The target is a DJ-1/PfpI domain-containing protein from Anaerolineae, and the sequence shown may be just one domain of it. Its site spans short helices and neighbouring loops, mixing hydrophobic patches with polar and charged side chains.

Target sequence: MTKSNNYIFVLWGHNFEEHIATTFITQFREAGLLVKVVGVTPGQISGAHGLILAPDLMLSRAMPLAAQAICVVIPAAGCNLTSLKNDPRLLEFFRLARSNGAKFVVGGLNEADFKHLELLSLAPEDVFIYPASDELVEFARQVVRLMVVMS

Starting design, a 91-residue minibinder: MKLKLKIPDAGIVMTEESPESLVIIEDIEDEEVKERVKDFIREFLRENGIDYDIESGDKVVQEKDKDNYVFIYVLSSETGKIKRFEIELNR

All structures and outcomes here come from computational prediction of the interface, not from measurement.

The binder presents mainly strands to the site. Its Glu63 and Tyr73 meet the target around Ser60 and Arg89, its Asp65 and Asp67 pair with target Arg61, and several hydrophobic residues cover target Pro42 and Pro88. Each step mutates the incumbent, the best design so far, and mutations are always in the binder.

Step 1. Is any binding benefit predicted from Leu22 to Phe, Asp27 to Leu, Leu75 to Ile and Glu86 to Gln?

Result: None. The set is a large predicted liability, with no reliable placement of the binder. In the incumbent, Leu22 lies against target Thr41, Pro42 and Arg89, Asp27 hydrogen-bonds to target Asn86, Leu75 rests on target Pro88, and Glu86 grazes target Arg61. The mutations reshape two hydrophobic contacts and remove two negative charges, but their effects cannot be separated.

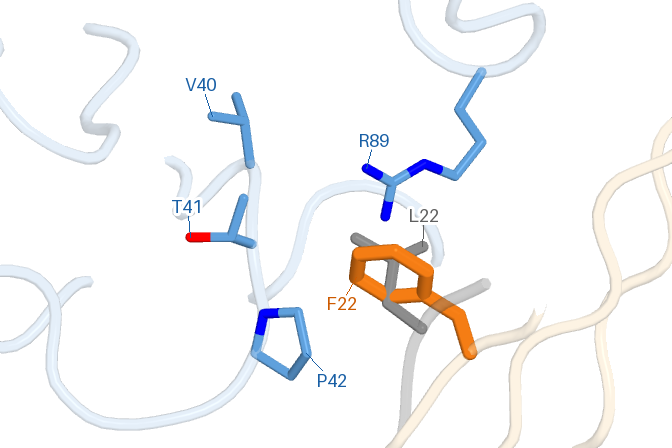
Leu22 to Phe near target Thr41, Pro42 and Arg89, with the old side chain gray, the new one orange and target residues blue. The close-ups each come from a single predicted structure, whose polar contacts are dashed; the description keeps to bonds found in a majority of the models.

Step 2. How is Tyr73 to Lys expected to fare against the incumbent?

Result: Far worse, and the complex becomes uncertain. From the middle of the binder's sheet, Tyr73 hydrogen-bonds to target Ser60 and packs against Ser60, Met63, Pro88 and Arg89. Lysine offers neither the flat ring nor the hydroxyl, and its positive charge probably sits poorly beside that arginine.

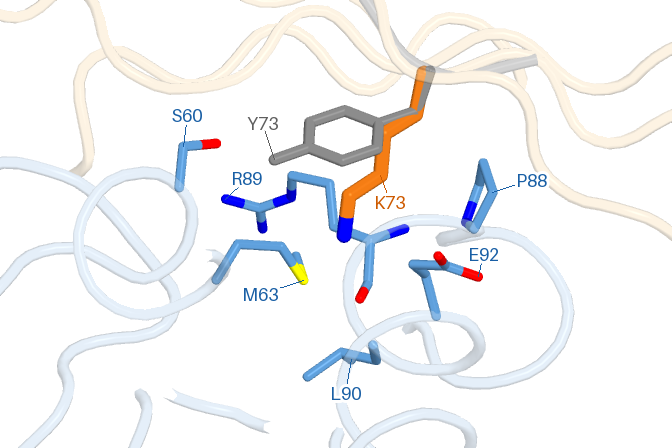
Tyr73 to Lys, overlaid on the earlier pose, near target Ser60, Met63, Pro88 and Arg89.

Step 3. What is the predicted verdict on Leu22 to Thr, Glu26 to Gln, Glu63 to Phe and Tyr73 to Val?

Result: Very unfavorable, with no dependable binding arrangement. Glu63 normally forms a salt bridge with target Arg89, hydrogen-bonds to Ser60 and leans on Met58. Phenylalanine cannot make either polar bond, and valine lacks the reach of Tyr73. These are plausible causes, though Leu22 and loop residue Glu26, which touches target Asn86, change too.

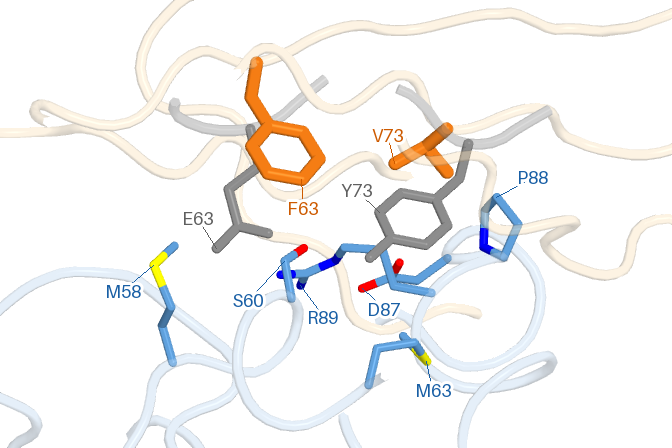
Tyr73 to Val and Glu63 to Phe, overlaid on the earlier pose, near target Met58, Ser60 and Arg89.

Step 4. Should binding benefit from Asp27 to Tyr, Glu63 to Asn, Tyr73 to Lys and Arg84 to Ile?

Result: No, the prediction is far worse and gives no trustworthy pose. Lys73 was already damaging alone. Asparagine also removes the charge facing target Arg89, while isoleucine cannot reproduce the hydrogen bond from Arg84 to the backbone of target Ser60.

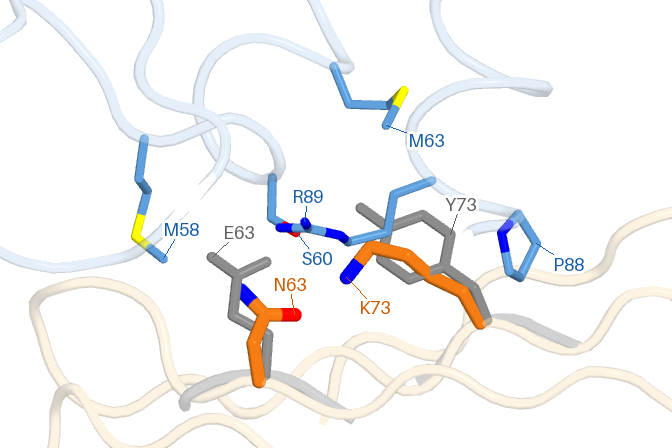
Tyr73 to Lys and Glu63 to Asn, overlaid on the earlier pose, near target Ser60, Pro88 and Arg89.

Step 5. How does a variant with Glu20 to Ile, Asp65 to Tyr, Phe71 to Leu and Arg84 to His compare in the model?

Result: It fares worse. Tyr65 packs on target Ser60 and Arg61 and hydrogen-bonds to the latter, but the salt bridges from positions 65 and 67 both disappear. Leu71 only brushes Ser60, where the phenyl ring covered Ser60 and Arg61. Ile20 loses the hold on target Pro42 and Gly43, and His84 makes no lasting contact. The loss may reflect this general thinning of the interface.

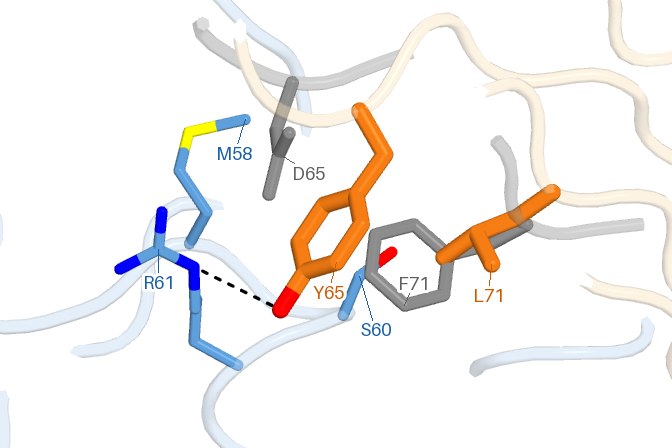
Asp65 to Tyr and Phe71 to Leu near target Met58, Ser60 and Arg61.

Step 6. What is the computed verdict on Tyr73 to Arg?

Result: Strongly unfavorable, leaving the binder's position unresolved. Arginine has a flat end and can donate hydrogen bonds, yet it serves no better than lysine. The space between target Ser60, Pro88 and Arg89 seems to prefer a neutral ring to a flexible cation.

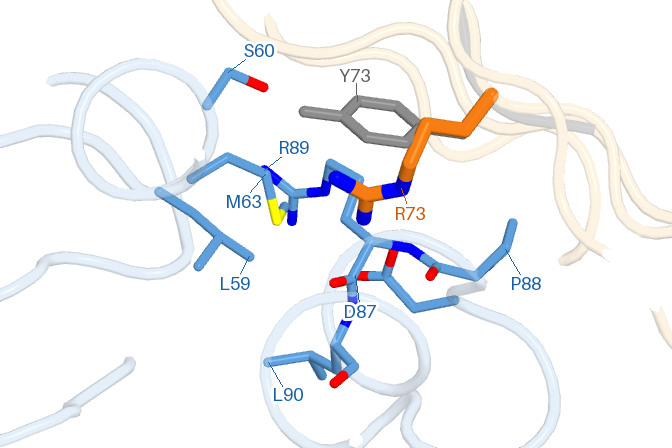
Tyr73 to Arg, overlaid on the earlier pose, near target Ser60, Met63, Pro88 and Arg89.

Step 7. Does the model find any binding benefit in Glu63 to Ala?

Result: None. It is a major liability, and no credible pose remains. Alanine removes the carboxylate linking target Arg89 and Ser60, along with the stem touching Met58. This single mutation shows that Glu63 matters, though not which contact matters most.

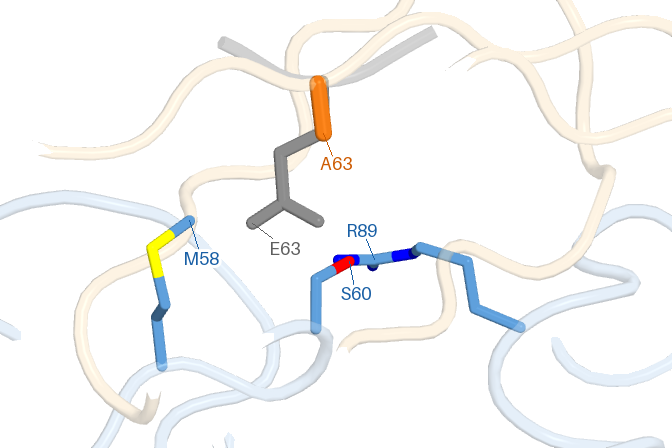
Glu63 to Ala, overlaid on the earlier pose, near target Met58, Ser60 and Arg89.

Step 8. How are Leu22 to Phe, Val61 to Ile, Glu63 to Gln and Ile82 to Thr predicted to fare together?

Result: Far worse, with the docking left in doubt. Glutamine keeps the length of Glu63 without its charge, which would fit a need for the salt bridge to target Arg89. However, Val61 and Ile82 both pack on target Pro88, and altering them or Leu22 could also contribute.

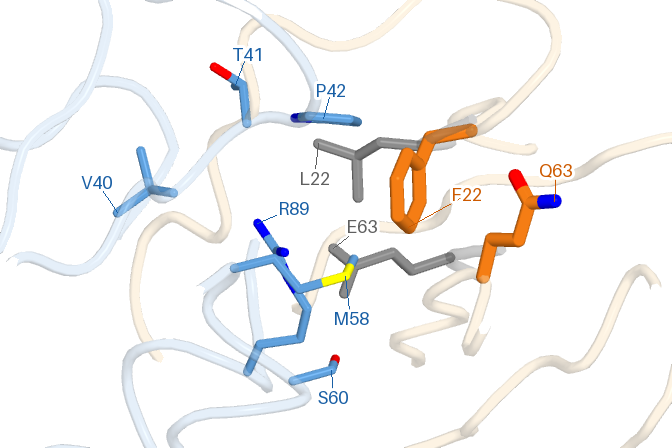
Glu63 to Gln and Leu22 to Phe, overlaid on the earlier pose, near target Pro42, Ser60 and Arg89.

Step 9. What verdict does the prediction give on Asp27 to Pro, Asp65 to Asn, Asp67 to Ser and Arg84 to Val?

Result: Very unfavorable, with no convincing complex. Both aspartates that pair with target Arg61 become neutral, and the side chains that hydrogen-bond to target Asn86 and the Ser60 backbone are gone. Lost charge pairing is a reasonable suspect, but it is not isolated.

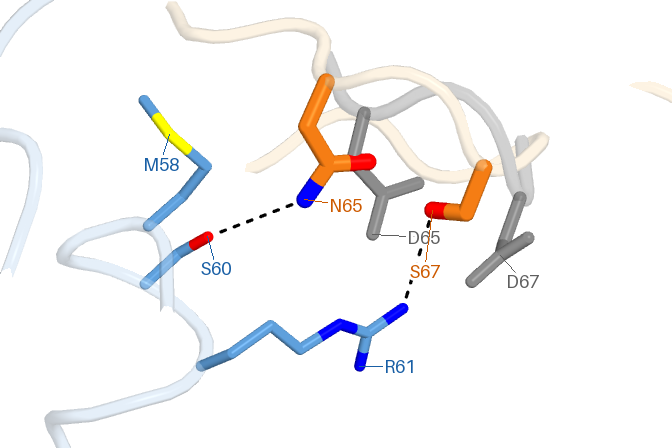
Asp65 to Asn and Asp67 to Ser near target Met58, Ser60 and Arg61.

Step 10. Is a binding benefit expected from Ile82 to Val?

Result: Yes, a large predicted benefit, and this variant becomes the incumbent. On its strand, Ile82 packs against target Pro88, Leu91 and Glu92. Valine, one carbon smaller, keeps Pro88 and Glu92 but lets go of Leu91, and Asp27 loses its hydrogen bond to target Asn86. These contacts do not explain the gain. Perhaps the smaller side chain lets the sheet settle more comfortably against the helix.

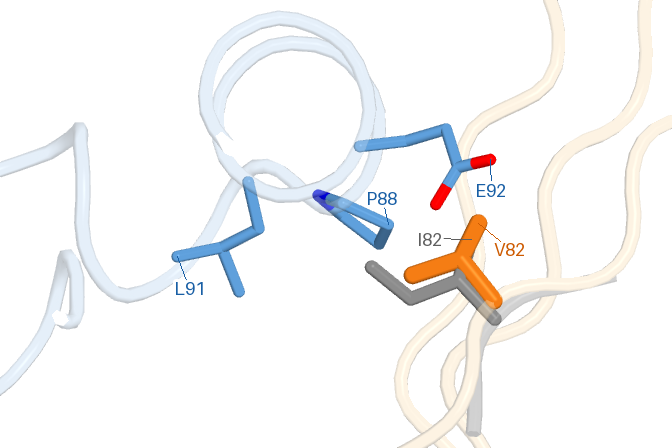
Ile82 to Val near target Pro88, Leu91 and Glu92.

Step 11. How does Leu22 to Phe alone compare with the incumbent in the prediction?

Result: It fares worse. The ring touches the same target residues as leucine, Thr41, Pro42 and Arg89, and binder Asp27 and Lys59 even gain hydrogen bonds to target Asn86. The contacts offer no clear reason, though a bulky, rigid ring may fit this spot less well.

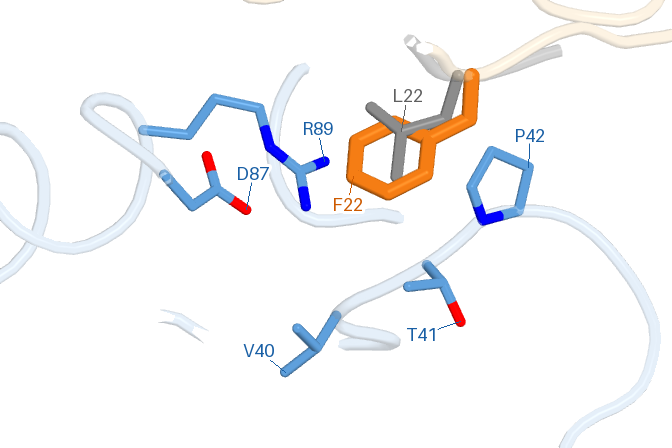
Leu22 to Phe near target Thr41, Pro42 and Arg89.

Step 12. What is the modelled verdict on Ser21 to Arg, Leu22 to His, Glu26 to Asn and Phe71 to Gln?

Result: Strongly unfavorable. His22 hydrogen-bonds to target Arg89 but leaves Thr41 and Pro42, and binder Glu20 loses its grip on the same loop. Arg21 and Gln71 find no stable partner, and Tyr69 comes off target Arg61. Asn26 adds a backbone hydrogen bond to target Asn86, but this and other new polar contacts apparently cannot replace the lost packing.

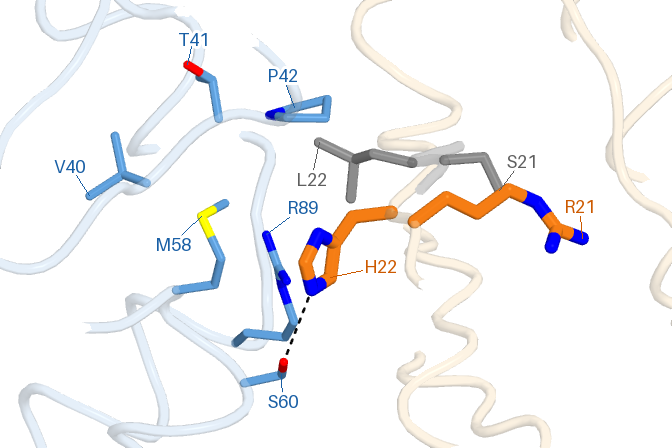
Leu22 to His and Ser21 to Arg near target Thr41, Pro42 and Arg89.

Step 13. Is any binding benefit computed for Tyr69 to Gly?

Result: No benefit and no harm, so the incumbent stays. The strand's tyrosine lies on target Arg61, which glycine scarcely reaches. Binder Glu88 gains a salt bridge to that arginine, and packing shifts slightly elsewhere. The ring appears dispensable, possibly because other contacts compensate.

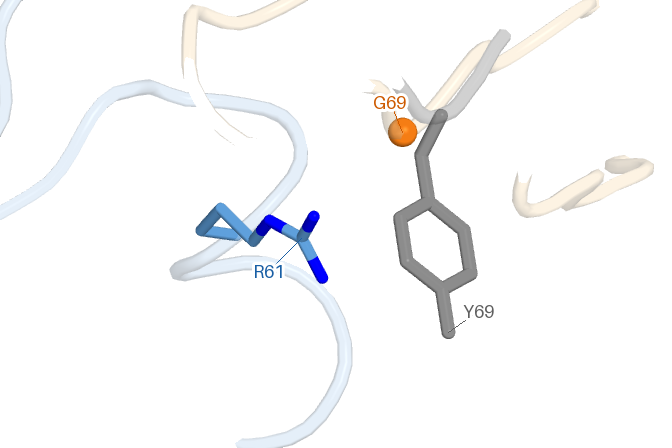
Tyr69 to Gly beside target Arg61.

Step 14. How is Glu20 to Lys predicted to fare?

Result: Worse. Lysine in this binder loop still packs on target Pro42 but loses the hydrogen bond to the backbone of Gly43. A carboxylate can accept a bond from a backbone NH and lysine's amino group cannot, which may account for the difference.

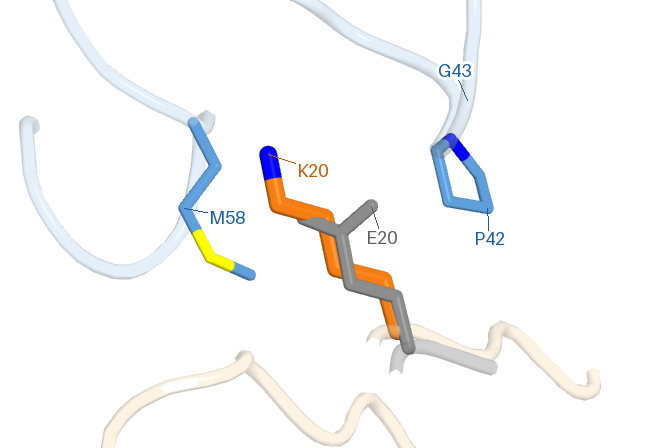
Glu20 to Lys near target Pro42, Gly43 and Met58.

Step 15. What is the predicted verdict on Leu22 to Arg, Val61 to Leu, Asp67 to Leu and Tyr73 to Phe?

Result: Very unfavorable, with no settled pose. Arg22 would bring positive charge near target Arg89, and Leu61 enlarges a side chain packed against it. Leu67 cannot pair with target Arg61, and Phe73 lacks the hydroxyl that bonds to target Ser60. With so much changed, the hydroxyl's own worth remains unknown.

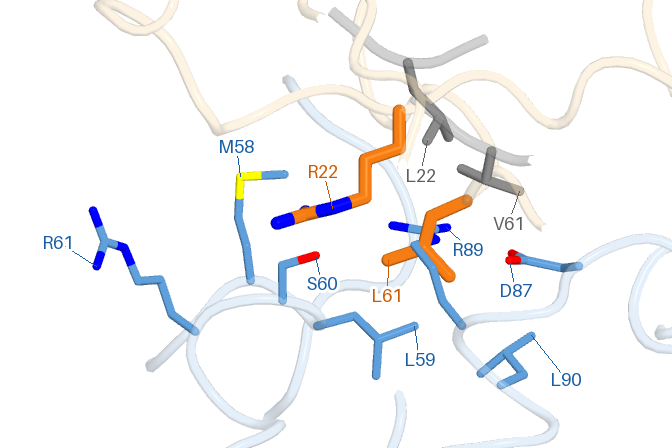
Leu22 to Arg and Val61 to Leu, overlaid on the earlier pose, near target Met58, Asp87 and Arg89.

Step 16. Is binding expected to benefit from Ser21 to Asp, Leu22 to Ile, Asp27 to Tyr and Tyr73 to Ile?

Result: No, they are a large predicted liability, and the binder cannot be placed reliably. Ser21 and Asp27 only skim the target in the incumbent. Suspicion therefore falls on Ile73, which gives up the ring and the bond to target Ser60, and on Ile22, which alters the shape facing target Pro42.

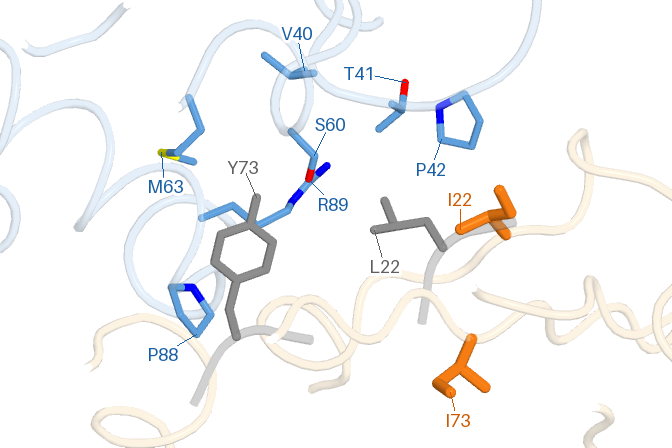
Leu22 to Ile and Tyr73 to Ile, overlaid on the earlier pose, near target Pro42, Ser60 and Arg89.

Step 17. How do Glu26 to Gln, Gln62 to Ile, Lys81 to Glu and Arg84 to His fare together in the model?

Result: Better, and all four are carried forward. Gln26 still packs on target Asn86 and adds a hydrogen bond to its backbone, something an amide can donate. Ile62 stays clear of the target, Glu81 just reaches target Arg95, and His84 gives up the bond to target Ser60 while only grazing Met63. Elsewhere, binder Lys59 bonds to Asn86, Leu75 packs on Leu91 and the Gly80 backbone bonds to Arg95, although Ile24 leaves Asn86. No single mutation can take the credit.

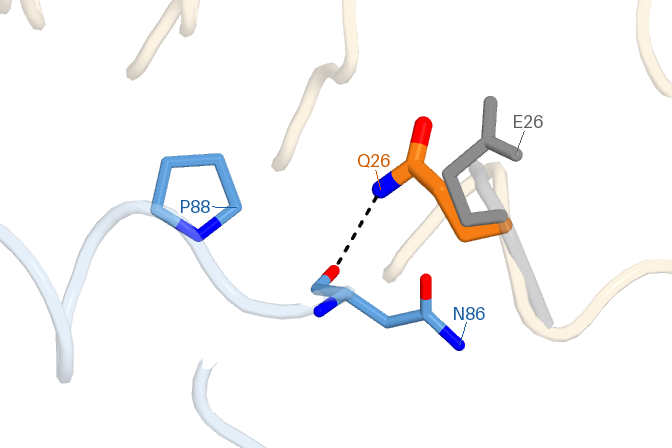
Glu26 to Gln near target Asn86 and Pro88.

The best design overall combines Val82 with Gln26, Ile62, Glu81 and His84. It is predicted to bind far better than the start, with a confidently modelled interface.

Final design: MKLKLKIPDAGIVMTEESPESLVIIQDIEDEEVKERVKDFIREFLRENGIDYDIESGDKVVIEKDKDNYVFIYVLSSETGEVKHFEIELNR

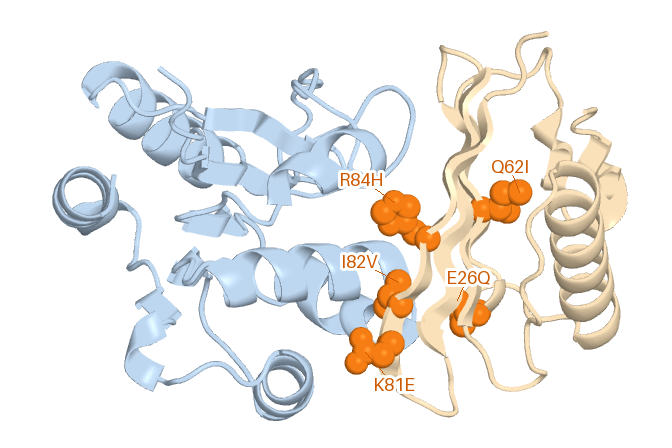
The final complex, with the target pale blue, the binder pale orange and side chains that differ from the start as orange spheres.

The predictions favor a core of binder Glu63 and Tyr73, an acid for target Arg89 and a neutral aromatic ring beside Pro88, both hydrogen-bonded to Ser60. Around it they favor modest hydrophobic side chains, with Leu22 by target Pro42 and Val61, Leu75 and especially Val82 on target Pro88. Glu20 suits the backbone of target Gly43. On weaker evidence from combined mutations, Asp65 and Phe71 suit target Arg61, and Gln26 suits the backbone of target Asn86. Binder Tyr69 and Arg84 appear replaceable. The changes to avoid are positive charge at binder positions 73 or 20, loss of the acid at 63, and extra bulk at 22 or 82.